A cysteine sits in a short loop of the target, the Fe-S cluster assembly iron-binding protein IscA from Halanaerobium, flanked by a lysine and a glycine. The starting binder, a 117-residue nanobody, lays its CDR2 loop over this cysteine, while CDR1 and CDR3 meet the target's C-terminal tail. All structures here are models, and the effects on binding are computed estimates that no experiment has checked.

Target sequence: MGLFDKIKSIFNGNGGSQSNLIDIYIEDDKCGNQMKLIFRKNYDIPKVYEDNREAAYEVKKVVVCDSCYNKIDLHLEFDKQYNIINQEVDQGKIIAKAEFENNQFLE

Starting nanobody: QVQLQESGGGLVQAGGSLRLSCKASGIIVSLTKMTWYRQAPGKERELVALIVRKDYTKTVDSVKGRFTISRDNVQNTVYLEMNNLKPEDTAVYYCNANVQSLNANYWGQGTQVTVSS

This is the structural model for those sequences.
Amino acid sequence: MGLFDKIKSIFNGNGGSQSNLIDIYIEDDKCGNQMKLIFRKNYDIPKVYEDNREAAYEVKKVVVCDSCYNKIDLHLEFDKQYNIINQEVDQGKIIAKAEFENNQFLE
Amino acid sequence: QVQLQESGGGLVQAGGSLRLSCKASGIIVSLTKMTWYRQAPGKERELVALIVRKDYTKTVDSVKGRFTISRDNVQNTVYLEMNNLKPEDTAVYYCNANVQSLNANYWGQGTQVTVSS
């Protein structure tokens, strides 16, 4: 899979892969632990029904850090194509996939 | 290839002190969740202390105030300073590295700590 295909899979722009899943990567502000969160579009990301909102979907979630048990408040808003259009994170931050997959190994 | 090598164990009288070392190769200790575990004869392996990024540390209540976890990023080594040792601390102590992006855990072979009364 090339770089463009990998990017499309992350943003669900590819119809041949994980079109039902959205991966979000976060870092805990308290201990620096990094975590991968997986959201299922049909089950974990409710539709916004108000017509006066730009967001088509939103999720509010409290994530408990698996290392220090800090509570991270996550609020994401998505457009109709499941692109993030607003994000608010308390006690943590969203990080790039590449930062989560940063090589921790020495040769 | 990740390798963890514990050292610094031994026999010590109650009230004494030891410093355990866990030298790592193949991983970057400062970017990795590092944990000390111990296992006494006939008991399950239990967590003792951990250190994460940002030098956040946590110790279990039974050793709080007596044991301190730290690391030396230049030497790529994690330490467990053990003070006021008790016979109940007798166990094999293990170093663990957890790499979240791979769901992988790496273990050393352990070092014996024996505390006599």
């Amino acid at each position: 899979m090339g770089l463009f295909d990998k990017i499309k899979s992350i943003f669900n722009g590819n119809g041949g892969s994980q079109s039902n899943l959205i991966d979000i990567y976060i870092e805990d502000d308290k201990c620096g632990n990094q975590m991968k969160l997986i959201f299922r579009k049909n089950y974990d990301i409710p539709k916004v029904y108000e017509d006066n909102r730009e967001a088509a979907y939103e999720v509010k979630k409290v994530v408990v850090c698996d290392s220090c048990y800090n509570k991270i408040d996550l609020h994401l808003e998505f457009d109709k194509q499941y692109n993030i259009i607003n994000q608010e994170v308390d006690q943590g931050k969203i990080i790039a996939k590449a930062e989560f997959e940063n090589n921790q190994f020495l040769e | 290839q990740v390798q963890l090598q514990e050292s610094g164990g031994g026999l010590v009288q109650a009230g004494g002190s030891l410093r355990l070392s866990c030298k790592a190769s193949g991983i970057i200790v400062s970017l990795t969740k590092m944990t000390w575990y111990r296992q006494a004869p006939g008991k399950e392996r239990e967590l003792v202390a951990l250190i994460v990024r940002k030098d956040y540390t946590k110790t279990v209540d039974s050793v709080k105030g007596r044991f301190t976890i730290s690391r030396d990023n230049v030497q790529n080594t994690v330490y467990l300073e053990m003070n006021n040792l008790k016979p109940e601390d007798t166990a094999v102590y293990y170093c663990n590295a957890n790499v979240q992006s791979l769901n992988a855990n790496y273990w050393g072979q352990g070092t014996q700590v024996t505390v006599s009364s």

Residues are numbered sequentially along each chain, without an antibody scheme. Every change is made to the nanobody, and each design is built on and compared with the running best, initially the starting sequence.

The first design combines I28E and Q100L. In CDR1, I28 makes a backbone hydrogen bond with the target's Q104 and rests against Q104 and L106, while Q100 in CDR3 only grazes target residues including Q34 and F100. The modelled interface deteriorates sharply, leaving no reliable binding pose. A charge may suit the surface of L106 poorly, though either change could be responsible.

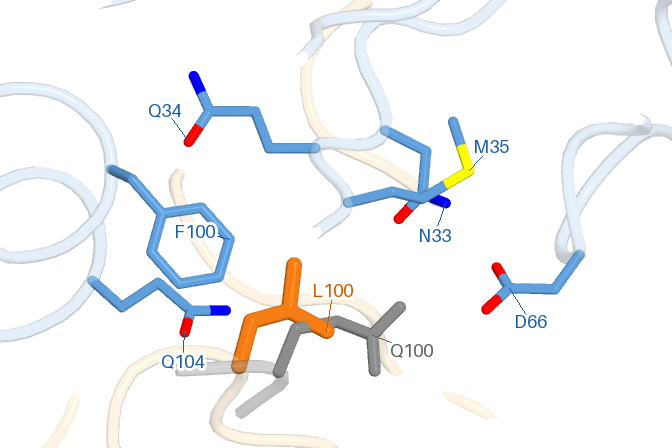
Q100L near target residues Q34, F100 and Q104, with the old side chain gray, the new one orange and the target blue. Each close-up shows one of several predicted models, with close polar atoms joined by dashes; the description keeps to bonds found in a majority of the models.

I28H revisits that CDR1 contact, together with R53T in CDR2, where the arginine lies against the target's G32 and Q34. Again the modelled interface deteriorates severely. No dependable pose emerges, so the two changes cannot be told apart, but a polar ring is an imperfect substitute for isoleucine, and threonine lacks arginine's reach.

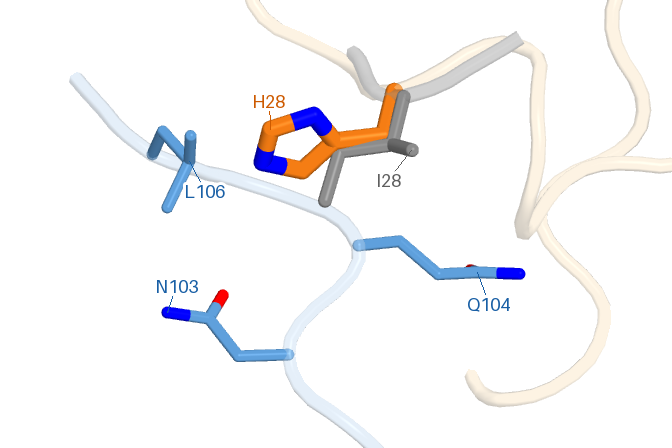
I28H beside target residues N103, Q104 and L106.

Next come G26F, V52I and Y56M. G26 shares a backbone hydrogen bond with the target's L106, V52 touches its C31 and N33, and Y56 covers its K30, C31 and C68. The result is a much poorer modelled interface, with no convincing placement of the nanobody. Replacing glycine may restrict the CDR1 backbone, but the packing around the cysteine is altered at the same time.

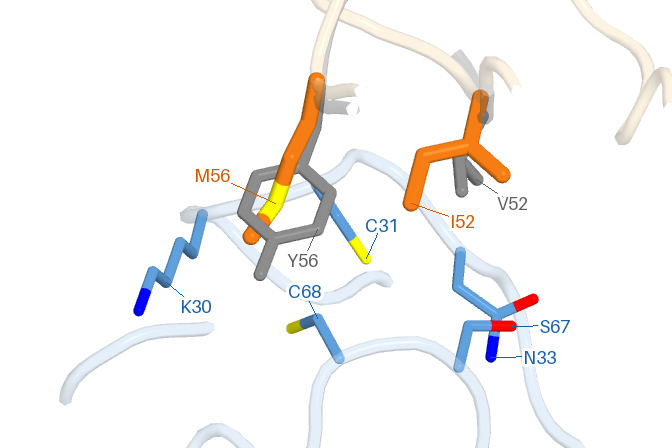
Y56M and V52I around target residues K30, C31, N33 and C68.

L31R changes a CDR1 leucine whose backbone hydrogen-bonds to the target's Q104. The modelled interface improves, and this becomes the running best. R31 lies along the target's N103 and bonds to its backbone, while new hydrogen bonds link the nanobody's R53, N98 and Q100 to the target's G32, Q104 and Q34, respectively. A long side chain ending in hydrogen-bond donors probably suits this polar stretch better than leucine does.

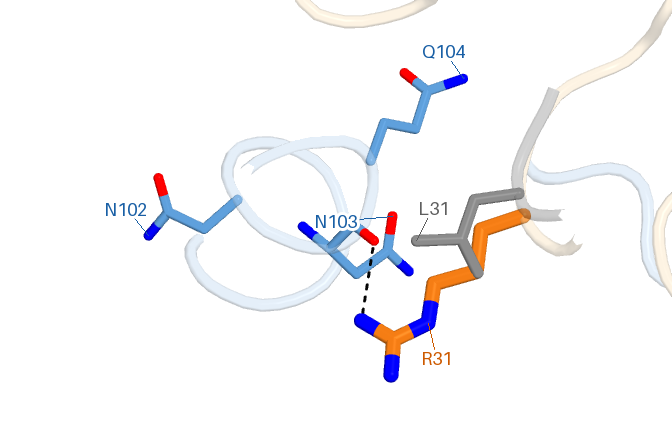
L31R beside target residues N102, N103 and Q104.

R53W replaces an arginine that now hydrogen-bonds to the target backbone at C31 and G32, as well as touching Q34. The modelled interface deteriorates drastically, and no credible pose remains. Together with the earlier threonine design, this suggests that the site needs arginine's flexible reach and polar tip, which a rigid indole cannot reproduce.

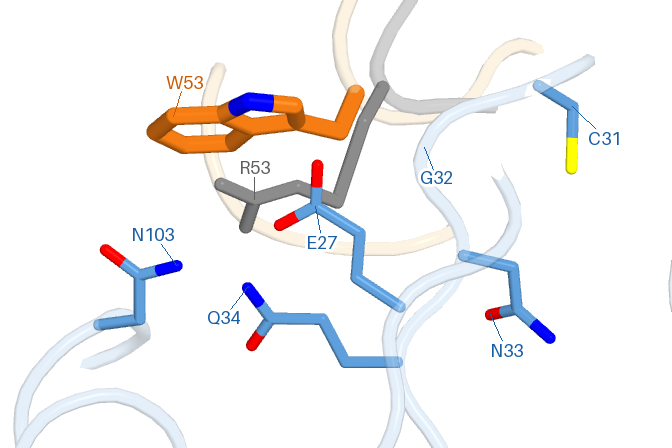
R53W among target residues E27, C31, G32 and Q34.

Y56M now appears alone, removing the ring that rests on the target's C31 and C68. The modelled interface deteriorates. Methionine still reaches both cysteines and touches K30, but the nanobody's K33, V52 and R53 lose contacts with the target's S67, N33 and C31, respectively. A flat ring may steady the surrounding residues better than a flexible chain can.

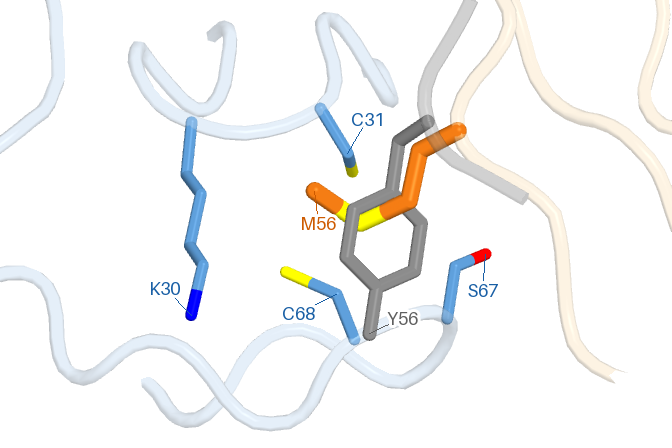
Y56M next to target residues K30, C31, S67 and C68.

Y56N puts a small amide in place of the same tyrosine over the two cysteines. Here the modelled interface deteriorates steeply, with no trustworthy pose. Asparagine gives up both the ring and the hydrophobic bulk that methionine retains, which would explain the larger loss.

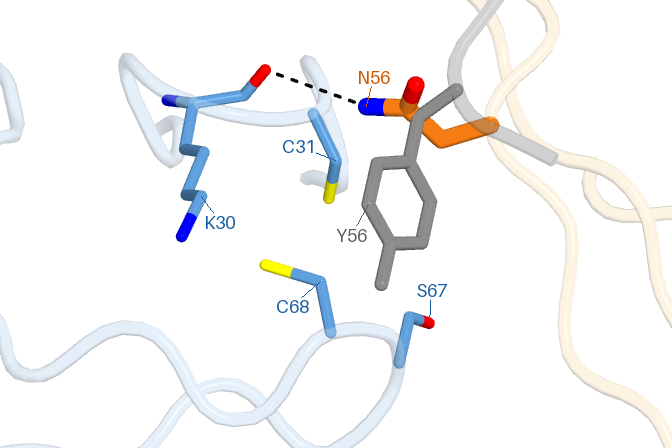
Y56N next to target residues K30, C31, S67 and C68.

R31Y exchanges the arginine bonded to the target's N103 backbone for an aromatic residue. The modelled interface comes out worse. Tyrosine lies against N103 and Q104 without that bond, and the nanobody's Q100 loses its hydrogen bond to the backbone of the target's F100. Simply covering this patch seems less useful than offering it a flexible, positively charged side chain.

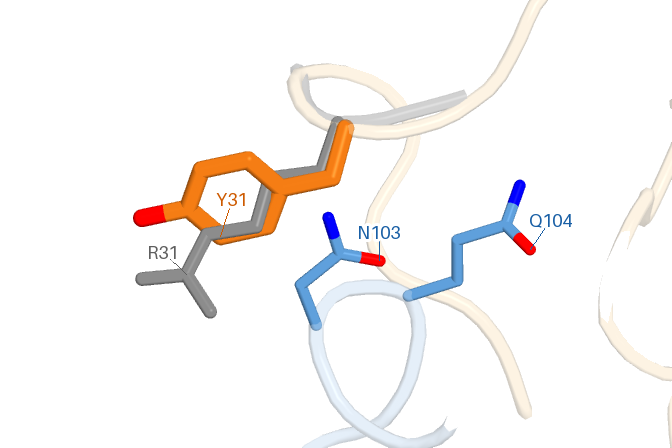
R31Y beside target residues N103 and Q104.

The next design brings together S30R, Y56W and N98H. S30 in CDR1 has no consistent partner, Y56 sits on the target's cysteines, and N98 in CDR3 bonds through its backbone to the target's Q104. The modelled interface improves, and all three changes enter the running best. W56 keeps both cysteines and adds the target's S67, H98 preserves the backbone bond, and R30 has no steady contact. The broader ring is a plausible contributor, although this design cannot isolate its effect.

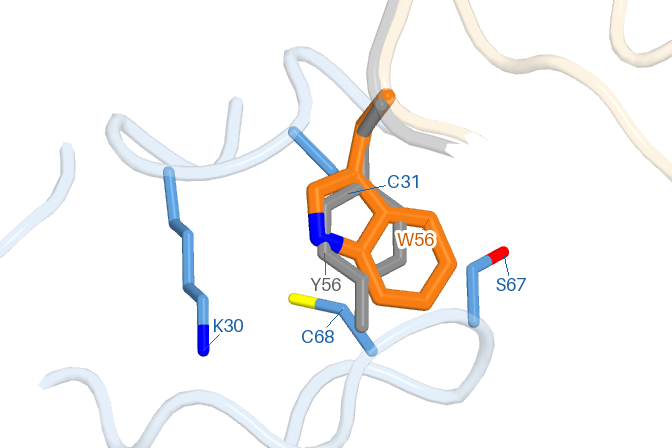
Y56W with target residues K30, C31, S67 and C68.

R31K substitutes lysine for the arginine that lies along the target's N103 and bonds to its backbone. The modelled interface is essentially unchanged, and the running best keeps arginine. Lysine still touches N103 but lacks the hydrogen bond, so length and positive charge may matter more here than that particular bond.

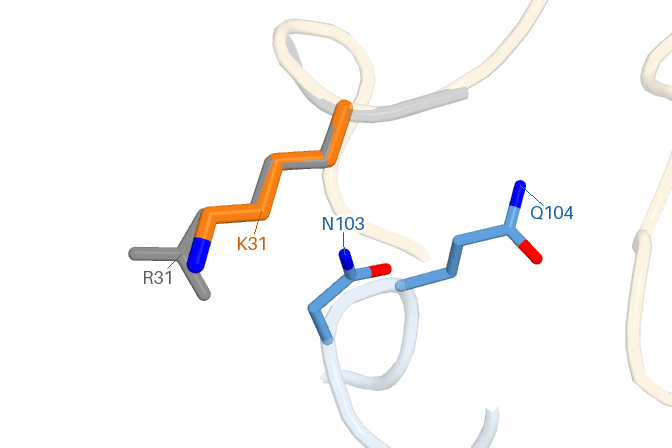
R31K beside target residues N103 and Q104.

K54R and W56T both alter CDR2. K54 hydrogen-bonds to the target backbone at D29 and C31 and leans on C31 and G32, while W56 spans the target's C31, S67 and C68. A large deterioration of the modelled interface follows. R54 keeps the lysine's contacts and gains a salt bridge with the target's E27, though it lies near the like charge of the target's K93. T56 reaches only C31. The lost coverage fits the other results at position 56, but the arginine may share the cost.

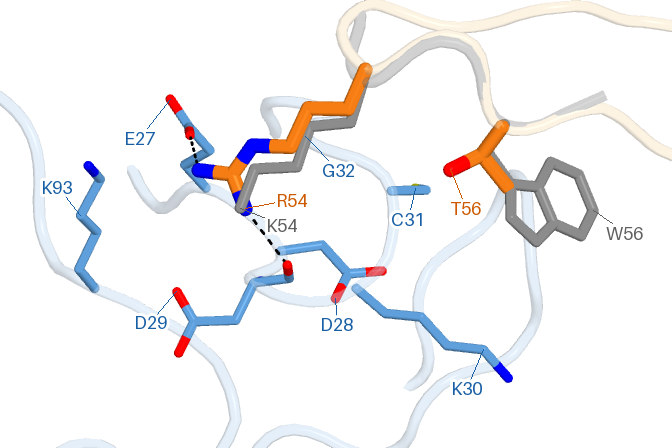
K54R and W56T near target residues E27, D29, C31 and K93.

R31L and W56Y restore starting residues in place of those touching the target's N103 and cysteines, and K33R lengthens a CDR1 lysine that bonds to the target's S67. The modelled interface deteriorates. R33 retains that bond and adds a salt bridge to the target's D66, but L31 shifts to Q104, Y56 misses S67, and the nanobody's H98 loses its bond to Q104. The reversions may outweigh whatever the salt bridge offers.

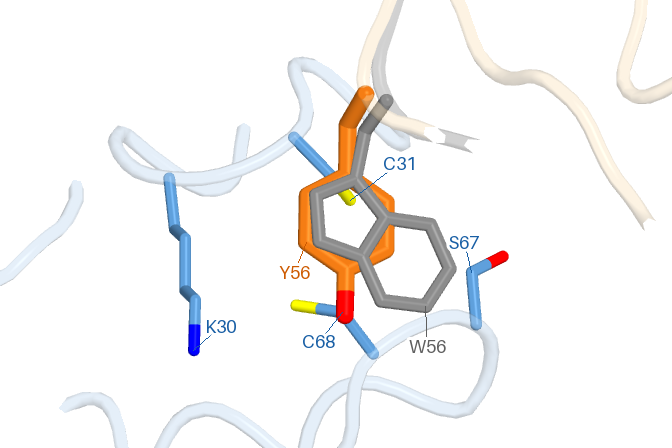
W56Y with target residues K30, C31, S67 and C68.

R31F removes the arginine at the target's N103, while Q100N shortens a glutamine that hydrogen-bonds to the target's Q34, F100 and Q104. This pair worsens the modelled interface. F31 rests on N103 and Q104, much as tyrosine does. N100 bonds to the target's N33 and the backbone of Q34 but no longer to F100, and the nanobody's T32 loses its bond to Q104. Both the lost charge and the shorter reach could contribute.

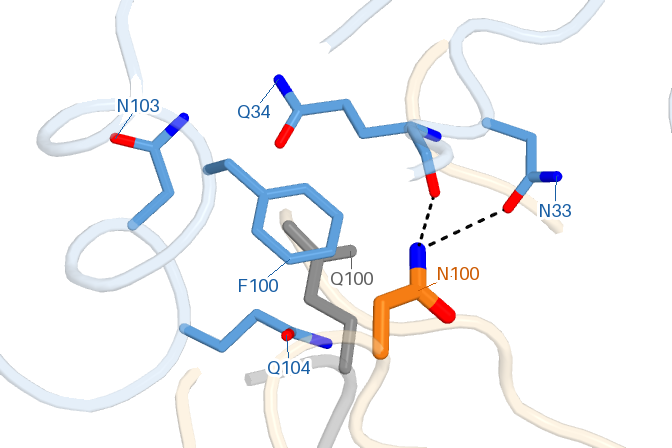
Q100N among target residues N33, Q34, F100 and Q104.

R31G strips away the side chain that meets the target's N103, and H98L replaces a residue whose backbone bonds to the target's Q104. The modelled interface deteriorates here too. L98 keeps that bond, as expected for a main-chain contact, but G31 only brushes the tail, and the nanobody's T32 and Q100 lose hydrogen bonds. The missing arginine is a likely cause, though leucine is not tested separately.

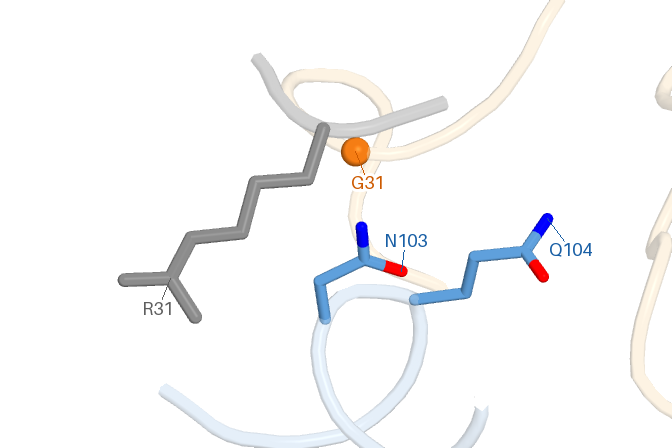
R31G beside target residues N103 and Q104.

V52Q changes a valine that now touches only the target's C31, alongside L102R at a CDR3 position with no consistent contact. The modelled interface improves, and the running best takes both changes. Q52 stays against C31 and hydrogen-bonds to the target's N33 and S67, while the nanobody's K33 gives up its bond to S67. R102 merely skims the target's F105. Elsewhere, the nanobody's R53 forms a salt bridge with the target's E27, and R31 bonds to the backbone of the target's L106. An amide suits the polar rim of the cysteine patch, making glutamine the likelier contributor, although the two changes are not separated.

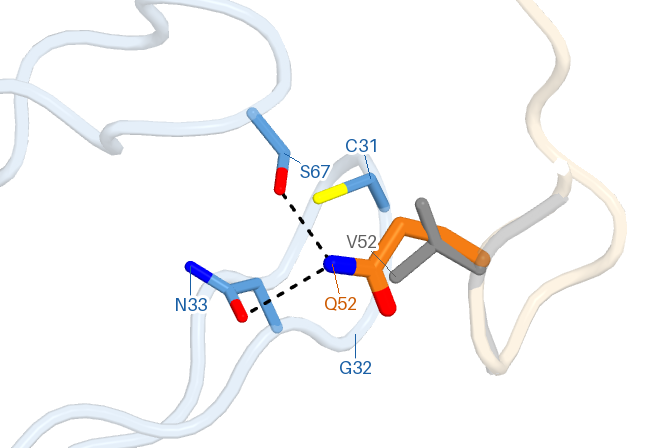
V52Q among target residues C31, G32, N33 and S67.

R31K returns, paired with S101Y in CDR3. R31 now bonds to the target backbone at N103 and L106 and forms a salt bridge with E107, while S101 touches the target's E101. The modelled interface deteriorates greatly. Y101 spreads over the target's F100, E101 and F105, but K31 loses the arginine's polar links, and the nanobody's T32, H98 and Q100 all lose hydrogen bonds. The ring may displace CDR3, or lysine may be a poorer substitute now that arginine does more.

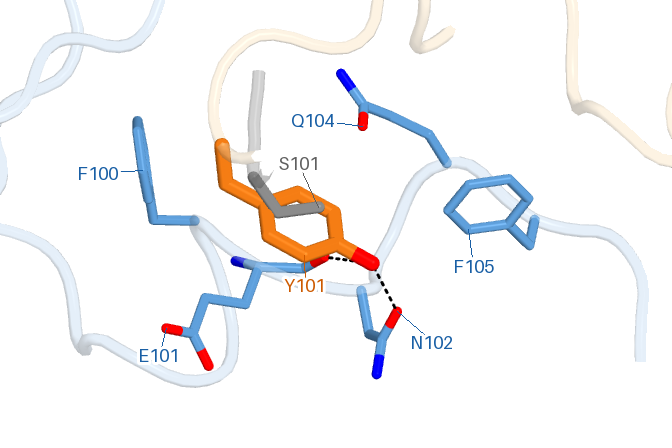
S101Y against target residues F100, E101, Q104 and F105.

The best design overall is therefore the one that adds V52Q and L102R to L31R, S30R, Y56W and N98H. Its modelled interface is far better than the starting one, and the prediction is moderately confident.

Final nanobody: QVQLQESGGGLVQAGGSLRLSCKASGIIVRRTKMTWYRQAPGKERELVALIQRKDWTKTVDSVKGRFTISRDNVQNTVYLEMNNLKPEDTAVYYCNAHVQSRNANYWGQGTQVTVSS

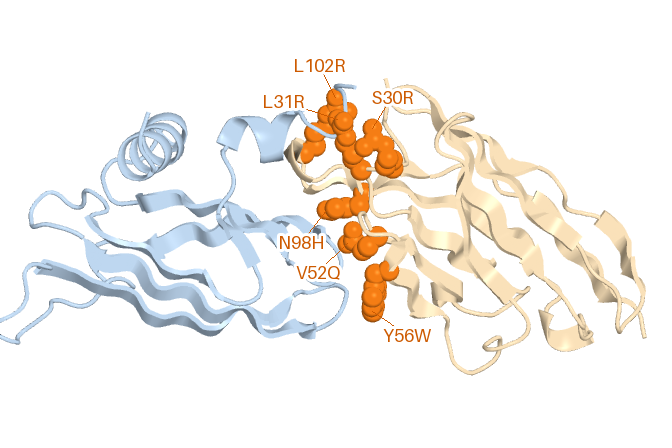
The whole final complex, with the target pale blue, the nanobody pale orange and side chains that differ from the start shown as orange spheres.

Around the target's C31 and C68, the predictions favor a broad aromatic residue at nanobody position 56, with glutamine at 52 bonding to the target's N33 and S67. They favor keeping the nanobody's R53 and K54, which grip the backbone of the cysteine loop, with R53 also pairing with the target's E27.

Along the tail, they favor a long, positive side chain at nanobody position 31. In the final model, arginines at 30 and 31 both meet the target's E107. The target's Q104 is a hydrogen-bonding hub for the nanobody's I28, T32, H98 and Q100, and I28 also provides hydrophobic contact with the target's F105 and L106.

The predictions argue against small polar residues at nanobody position 56, tryptophan at 53 and aromatic rings at 31. Polar replacements at 28 and bulk at 101 also look risky, though they appear only alongside other changes. An extra salt bridge or wider contact is not enough to improve the modelled interface in designs that also give up existing packing or hydrogen bonds.